An antibody Fv and its variants against a bacterial DUF503 domain-containing protein

The starting design was an antibody Fv that sat with its CDR-H3 along a strand and an adjacent helix of the target, a bacterial DUF503 domain-containing protein. All structures and outcomes here are predictions, with no measurements behind them.

Target: MVIGALLVDIHLPESCSLKAKRQHLRRLKDRLRNKLNVSIAEVGNNQLWQRTTVGICMIANEKRFVNQVLSKAVKQISEENGIVILDYSMEFF

Starting design: VH: QVQLVQSGAEVKKPGASVKVSCKAFGYTSTDHVIHWVRQAPGQGLEWVGWILPGNGKTRYAQKFQGRVTMTRDTSISTAYMELSRLRSDDTAVYYCARGKGLSLDRMLSWGQGTMVTVSS VL: DIQMTQSPSSVSASVGDRVTIACQASQYISKVLNWYQQRPGKAPQLLIYKASTLQSGVPSRFSGSGSGTDFTLTINSLQPEDFATYYCQQSYDRLLTFGGGTKLEIK

Predicted starting complex, target first:
């Protein structure tokens, strides 16, 4: 049994309000949940108009598979218009 | 063991184009952003742009918009930067640099540089 | 574009000295600022990221500080290999920019 956790630090340079940030994040989270078997939440910088930290996790039998799914999540986030990935990290348990 | 190997020095006339290559070793090239940075003789570093080799998405510094094109060939793990309508102030060493994964932050590994000289 | 202003443009110092280099952003960049070292004839190398975090393999005599718009790089007890040019760089925006550089020369 392997649990994977992914943290992604994001800058949204064109976001002009908390409402605009939260709408963008809701669409992103929905797209990720629809394509990947992952749990997703905003876990930091929640009150900032242009910053967020997103936490993503999943569980499976093999580390290689967990790594592949979380890597797909990072790639999908990196392709999102209007965001910049400032950093990310993965841990496996 | 990560290594970026760039193509050799080029001498060009004003008005010509140059295409510099950057071949990646020791990592999966589609997993990391590639930046291009130039440095004129005796001058500072100037960011030219980046490419995401997995999908070919690019961003260029405004100064180079319309003159620079960044491409890649994933089958040979190689990124390219082409600069057109060269002028003498484009004379510089051109570097490629590997980012941390798909993050646009830090430039971790740098190629050896490619000298491009533009002279009449 | 976010403009990055470094000062001083050059500094002369002796081995064992303490040197501080400043970098100022034209607008807020949080802590998303990197420092690079470039020795003559060589490609740049990452020294510090996120304003204050040392890259793996960088000696502890290097330190960085700052947030927002004002940042510093400090080198304690200079060594002969530290005589190089230092650049700050922001990656907070989609368009990355470098400072103009600070050349550290032996006195």
């Amino acid at each position: 049994m392997v649990i994977g956790a992914l943290l992604v630090d994001i800058h949204l340079p064109e976001s002009c309000s908390l409402k605009a940030k939260r709408q963008h994040l809701r669409r992103l989270k929905d797209r990720l949940r629809n394509k990947l078997n992952v749990s997703i939440a905003e876990v930091g910088n929640n009150q900032l108009w242009q910053r967020t930290t997103v936490g993503i996790c999943m569980i499976a039998n093999e580390k290689r598979f967990v790594n592949q799914v979380l890597s797909k999540a990072v790639k999908q986030i990196s392709e999102e218009n209007g965001i910049v990935i400032l950093d990310y990290s993965m841990e496996f348990f | 063991q990560v290594q970026l190997v760039q193509s050799g020095a080029e001498v060009k006339k004003p008005g010509a184009s140059v295409k510099v290559s950057c071949k990646a070793f020791g990592y999966t090239s589609t997993d990391h952003v590639i930046h291009w940075v130039r440095q004129a003789p005796g001058q500072g570093l100037e960011w030219v742009g980046w490419i995401l080799p997995g999908n070919g998405k690019t961003r260029y510094a405004q100064k180079f918009q319309g003159r620079v094109t960044m491409t890649r060939d994933t089958s040979i793990s190689t990124a390219y930067m082409e600069l057109s309508r060269l002028r003498s102030d484009d004379t510089a060493v051109y570097y490629c640099a590997r980012g941390k994964g798909l993050s646009l932050d830090r430039m971790l590994s740098w190629g050896q540089g490619t000298m491009v000289t533009v002279s009449s | 574009d976010i403009q990055m202003t470094q000062s001083p443009s050059s500094v002369s110092a002796s081995v064992g000295d303490r040197v501080t280099i400043a970098c100022q952003a034209s607008q807020y960049i949080s802590k998303v600022l990197n420092w690079y070292q470039q020795r003559p004839g060589k490609a740049p190398q990452l020294l510090i990221y996120k304003a204050s975090t040392l890259q793996s393999g960088v000696p502890s005599r290097f330190s960085g500080s700052g947030s927002g718009t004002d940042f510093t790089l400090t080198i304690n007890s200079l060594q002969p290999e530290d005589f190089a040019t230092y650049y700050c760089q922001q990656s907070y925006d989609r368009l990355l920019t470098f400072g103009g550089g600070t050349k550290l020369e032996i006195k």

Binder residues carry H: or L: for the heavy or light chain, target residues have no prefix, and numbering is sequential along each chain.

H:Leu102 rested on Lys75 and Ser78 in the helix, H:Ser103 lay against Ile85 and Tyr88, and H:Leu104 covered Val84 while pairing its backbone with that of Ile85. H:Lys100, H:Arg106 and L:Lys50 formed salt bridges with Asp87. Around them, H:Asn55 hydrogen-bonded to Glu79, L:Ser30 to Arg51 and the L:Tyr92 backbone to His11, while L:Val32 touched Leu86 and L:Arg94 touched Val84.

Trial 1 put threonine in place of both H:Leu102 and L:Ser30, and by the model the variant was far less likely to bind. The leucine had leaned on the helix and the serine had bonded to Arg51, but no reliable pose now emerged. A short, polar threonine may cover the helix poorly, though either mutation could have been responsible.

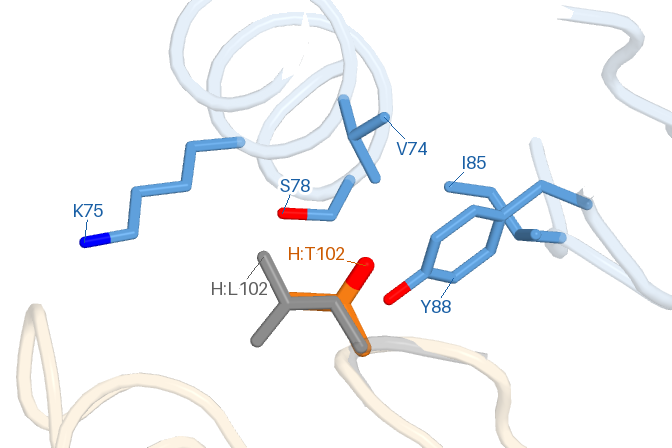
Threonine (orange) in place of H:Leu102 (gray), overlaid on the earlier pose, with target residues Val74, Lys75 and Ser78 in blue. These views use one predicted model apiece and draw its polar contacts as dashes; the discussion ignores those that don't recur across predictions.

Trial 2, aspartate in place of L:Arg94, made predicted binding far more likely and became the baseline. The aspartate kept the Val84 contact and added a hydrogen bond to His11, suggesting that a short carboxylate suited the imidazole better than a long cation. The wider interface shifted too: H:Trp50 met Val84, and H:Lys57 bonded to the backbone of Ser78 and Glu80. The original contacts of L:Ser30 and L:Val32 went, as did the bond from L:Tyr92 to His11.

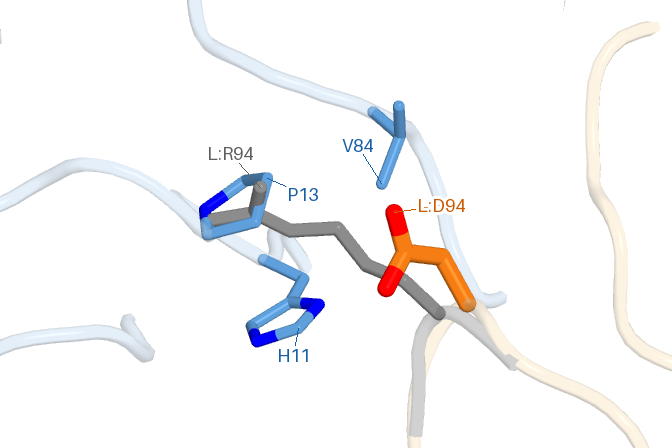
Aspartate in place of L:Arg94 near His11, Pro13 and Val84, with the old binder overlaid on the new pose.

With asparagine in place of H:Ser103 and phenylalanine in place of L:Tyr92, trial 3 was far less likely to bind in the model. In the baseline, the serine lay against Asp87 and Tyr88 and the tyrosine against Arg51; the variant could not be placed with confidence. Crowding by asparagine is plausible, but so is a cost from losing the tyrosine hydroxyl.

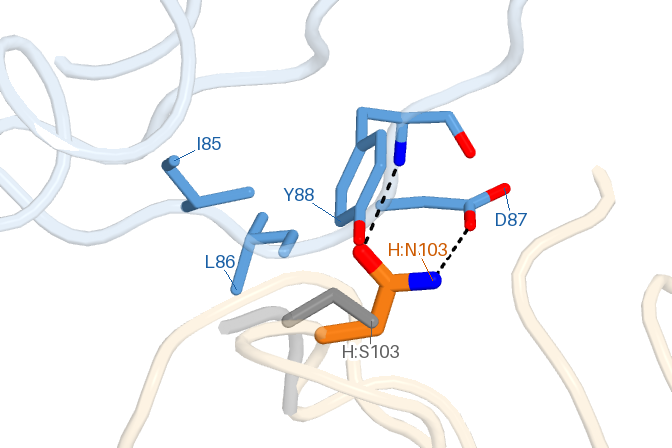
Asparagine in place of H:Ser103, beside the target strand from Ile85 to Tyr88.

Trial 4 combined alanine in place of H:Ser103 with aspartate in place of L:Val32. The model judged binding more likely, and both were carried forward. Alanine kept the contacts with Asp87 and Tyr88, so the hydroxyl seemed dispensable. Where the valine no longer had a steady partner, aspartate formed a salt bridge with Arg51. L:Lys50 also gained a bridge to Asp9, L:Asp93 met His11, and the L:Asp94 backbone bonded to that histidine. Better charge pairing probably helped, although the mutations were not tested separately.

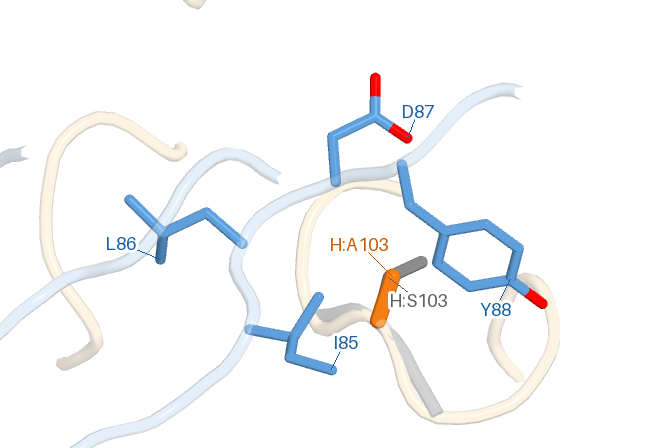
Alanine in place of H:Ser103, with Asp87 and Tyr88.

In trial 5, methionine in place of H:Trp50 and phenylalanine in place of H:Asp105 left modelled binding far less likely. Phenylalanine preserved the backbone bond to Leu86, rested against that residue and removed a negative charge near Asp87. However, methionine lost the tryptophan's hold on Val84, and H:Leu102 slipped off Lys75. Losing the broad indole surface may have outweighed any relief of repulsion.

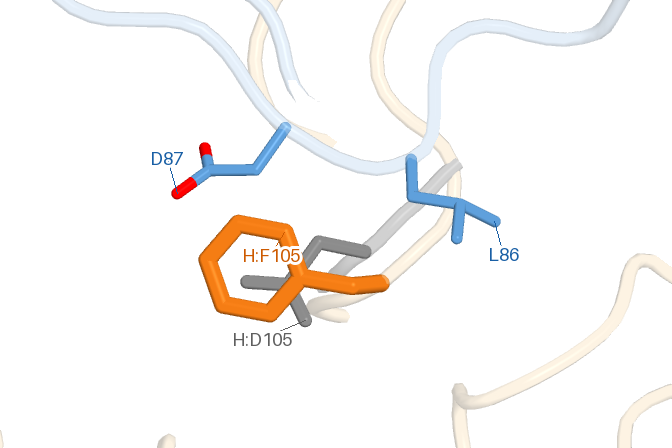
Phenylalanine in place of H:Asp105, with Leu86 and Asp87.

Arginine in place of H:Lys100, in trial 6, was about as likely to bind by the model, and lysine stayed. Both side chains bridged to Asp87 and bonded to the Tyr88 backbone, so either long cation apparently served.

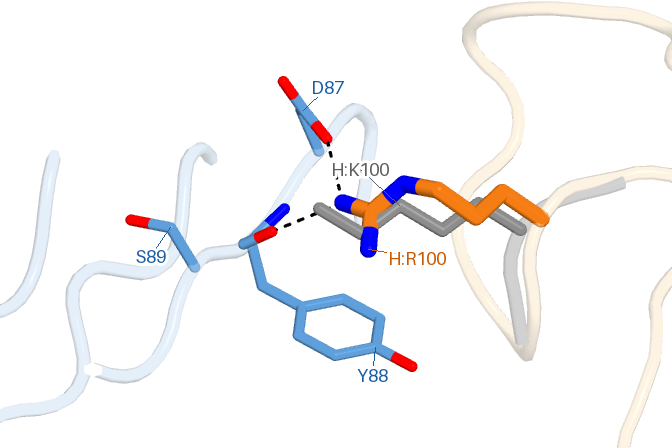
Arginine in place of H:Lys100, with Asp87, Tyr88 and Ser89.

Trial 7 introduced tyrosine in place of H:Leu104 and histidine in place of L:Lys50, and was predicted less likely to bind. Tyrosine extended the packing to His11 and Ile85 but gave up the backbone bond to Leu86. Histidine, shorter and mostly neutral, offered only a hydrogen bond to Asp87 where lysine had bridged Asp9 and Asp87. The extra packing apparently did not repay those losses.

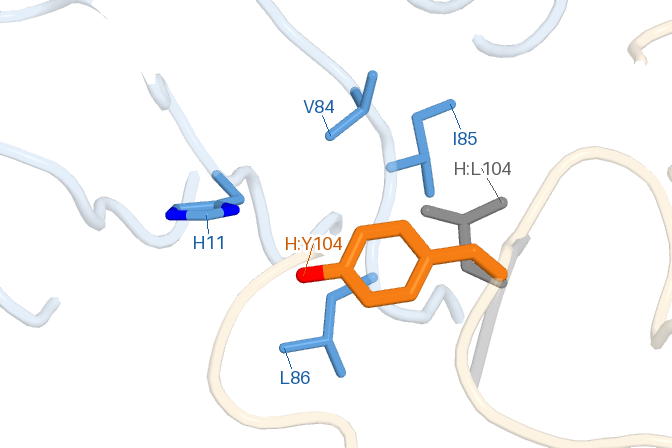
Tyrosine in place of H:Leu104, among His11, Val84, Ile85 and Leu86.

For trial 8, methionine in place of H:Ala103 and lysine in place of H:Asp105, the predicted chance of binding fell sharply. Methionine kept alanine's partners, and lysine reached Asp9 but also approached the like-charged Arg51. Meanwhile H:Lys100 lost its bonds to Asp87 and Tyr88, and H:Leu102 left Ser78, as though the longer side chains had unseated the loop.

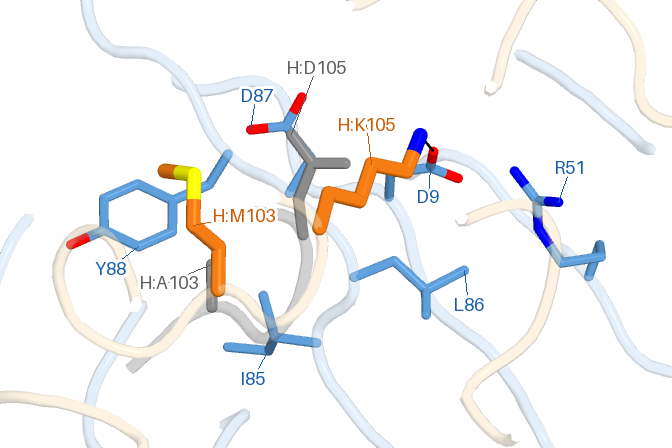
Lysine in place of H:Asp105 and methionine in place of H:Ala103, with Asp9, Arg51, Asp87 and Tyr88.

Trial 9 had leucine in place of H:Gly101 and histidine in place of H:Asp105. Binding was far less likely, by the model, and no dependable pose was found. The glycine had only grazed Tyr88, while the aspartate had lain along Leu86 and Asp87. Both mutations added bulk to a loop that may have had little room.

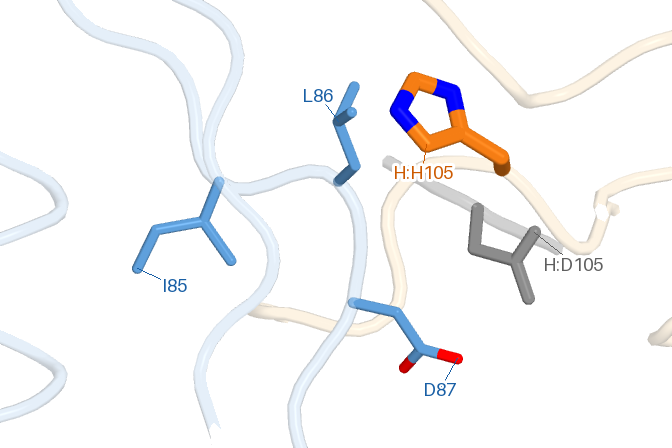
Histidine in place of H:Asp105, beside Ile85, Leu86 and Asp87.

Methionine in place of H:Ala103 and tryptophan in place of H:Leu104 made trial 10 far less likely to bind in the model. The old residues had fitted along the strand from Val84 to Tyr88, and the variant had no convincing placement. Larger neighbours could have held the backbones too far apart to pair.

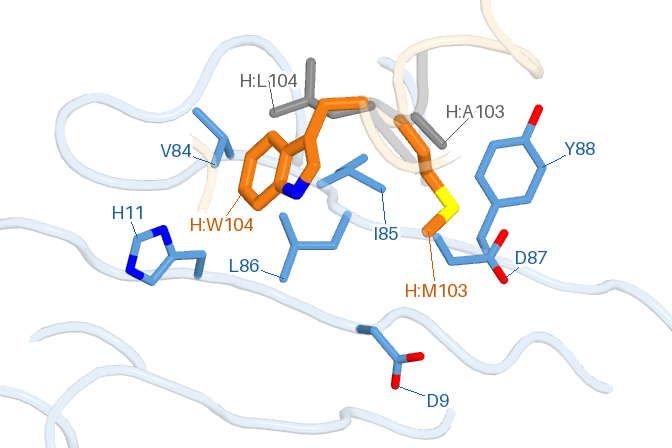
Tryptophan in place of H:Leu104 and methionine in place of H:Ala103, overlaid on the earlier pose near His11 and Val84 to Tyr88.

Trial 11 put aspartate in place of L:Ser91 and glutamate in place of L:Asp94, and the model rated binding far less likely. The serine had just brushed Leu86, and the old aspartate had bonded to His11. With the new pose uncertain, either a charge beside the nonpolar Leu86 or an overlong acid at His11 could explain the result.

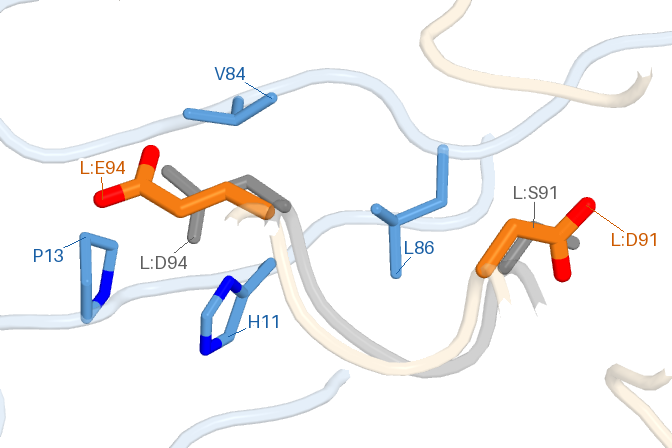
Glutamate in place of L:Asp94 and aspartate in place of L:Ser91, with His11, Val84 and Leu86.

Trial 12 tested leucine in place of H:Gly101 alone, which was also far less likely to bind by prediction. No trustworthy pose remained. Since glycine had scarcely touched Tyr88, its value probably lay in its small size or the backbone angles it allows.

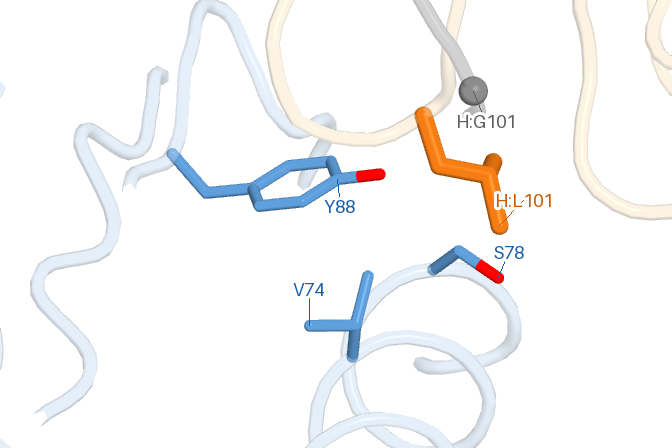
Leucine in place of H:Gly101, overlaid on the earlier pose near Val74, Ser78 and Tyr88.

Lysine in place of H:Thr58 and asparagine in place of L:Asp93 made trial 13 more likely to bind, by the model, and it became the baseline. Neither residue at H:58 had a steady target contact, and asparagine lay against His11 just as aspartate had. The contacts do not explain the gain, although both mutations made the binder's net charge more positive.

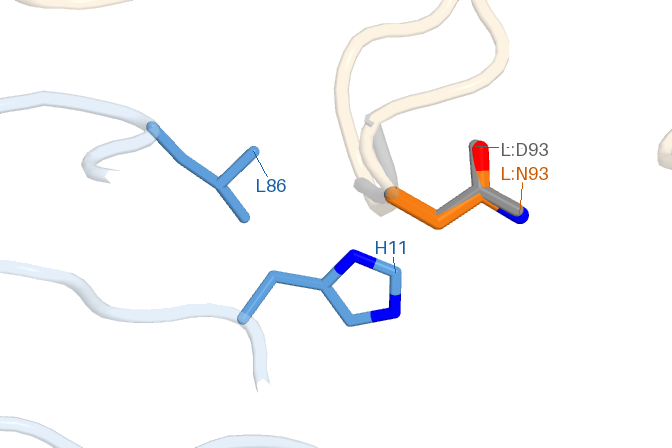
Asparagine in place of L:Asp93, with His11 and Leu86.

In trial 14, glycine in place of H:Asp105 and lysine in place of H:Arg106 left the predicted likelihood of binding about level, and neither was kept. Glycine retained the backbone bond to Leu86 and removed the like charge beside Asp87. The lysine did not replace arginine's bridge to Asp87, L:Lys50 lost its own bridge there, and H:Leu104 lost its bond to Leu86. Reduced repulsion may have offset these losses.

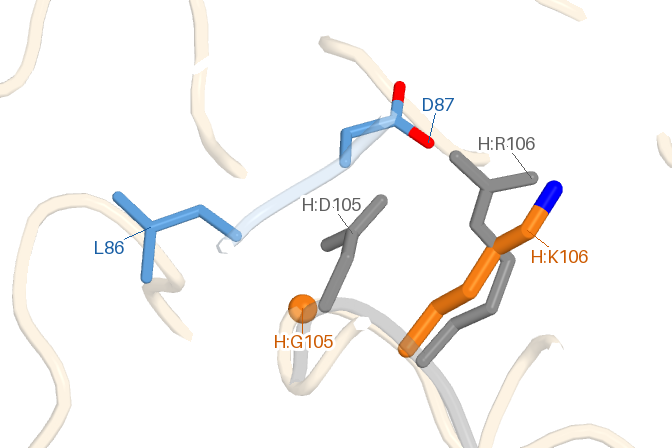
Glycine in place of H:Asp105 and lysine in place of H:Arg106, with Leu86 and Asp87.

Trial 15, glycine in place of L:Ser91, was about as likely to bind in the model, so the baseline stood. Either residue merely skimmed Leu86. H:Asp105 gained packing against Leu86, while L:Asp94 lost its side-chain bond and packing with His11, suggesting that those contacts were not essential by themselves.

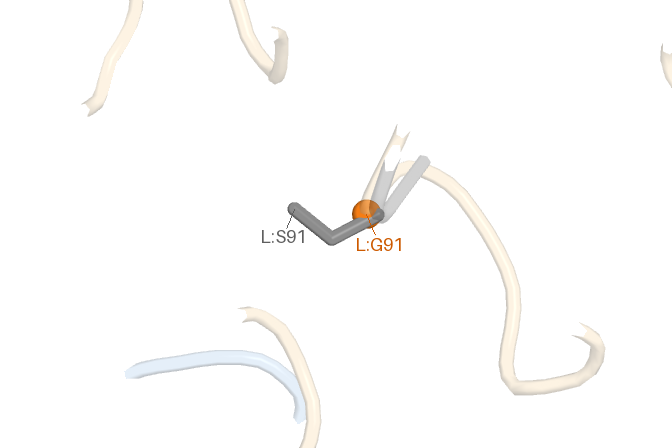
Glycine in place of L:Ser91, with no target residue near enough to be drawn.

With valine in place of H:Lys100 and histidine in place of L:Lys50, trial 16 was computed to be less likely to bind. Valine hardly reached Tyr88 and histidine only hydrogen-bonded to Asp87, so the lysines' salt bridges were gone. New contacts, including H:Arg59 with Pro13 and H:Leu104 with Ile85, seemingly could not compensate.

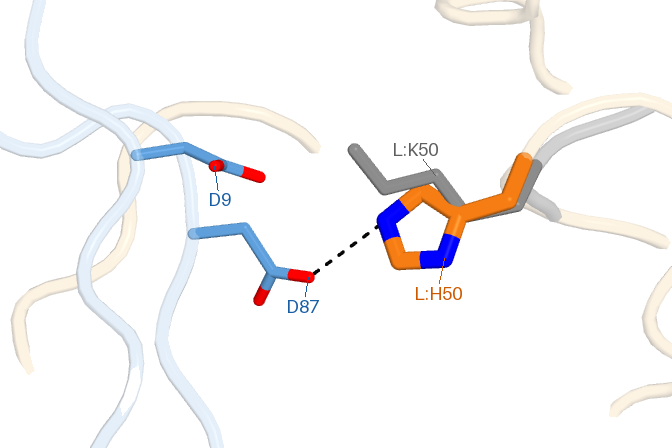
Histidine in place of L:Lys50, with Asp9 and Asp87.

The best design overall was that of trial 13, with a confidently predicted interface and, by the model, far more likely to bind than the start. It carried the mutations to H:Lys58, H:Ala103, L:Asp32, L:Asn93 and L:Asp94.

Final design: VH: QVQLVQSGAEVKKPGASVKVSCKAFGYTSTDHVIHWVRQAPGQGLEWVGWILPGNGKKRYAQKFQGRVTMTRDTSISTAYMELSRLRSDDTAVYYCARGKGLALDRMLSWGQGTMVTVSS VL: DIQMTQSPSSVSASVGDRVTIACQASQYISKDLNWYQQRPGKAPQLLIYKASTLQSGVPSRFSGSGSGTDFTLTINSLQPEDFATYYCQQSYNDLLTFGGGTKLEIK

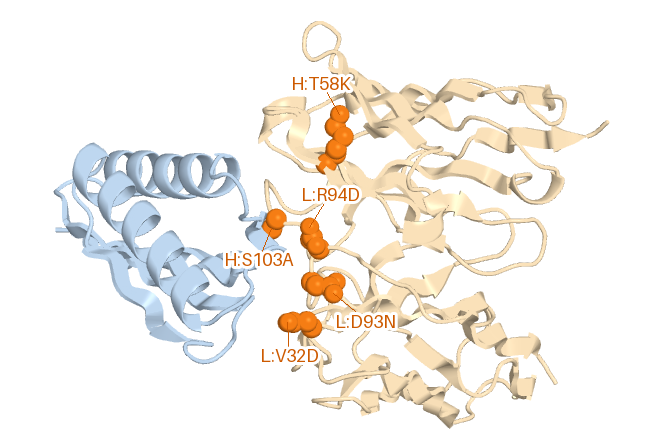
The final complex, with the target pale blue, the binder pale orange and side chains that differ from the start as orange spheres.

The predictions favor a compact CDR-H3 that pairs its backbone with Ile85 and Leu86: glycine at H:101, leucine at H:102 against the helix, a small residue at H:103, and leucine at H:104 over Val84 and Leu86. Around it they favor complementary charges, with lysine or arginine at H:100 for Asp87, lysine at L:50 for Asp9 and Asp87, and aspartate at L:32 for Arg51. Aspartate at L:94 beside His11 has the clearest support from a single mutation, while H:Trp50 on Val84 and H:Lys57 on the target backbone complete the modelled site. They disfavor leucine at H:101 and, on the evidence of paired mutations only, added bulk from H:103 to H:105 or removal of the lysines that face Asp87.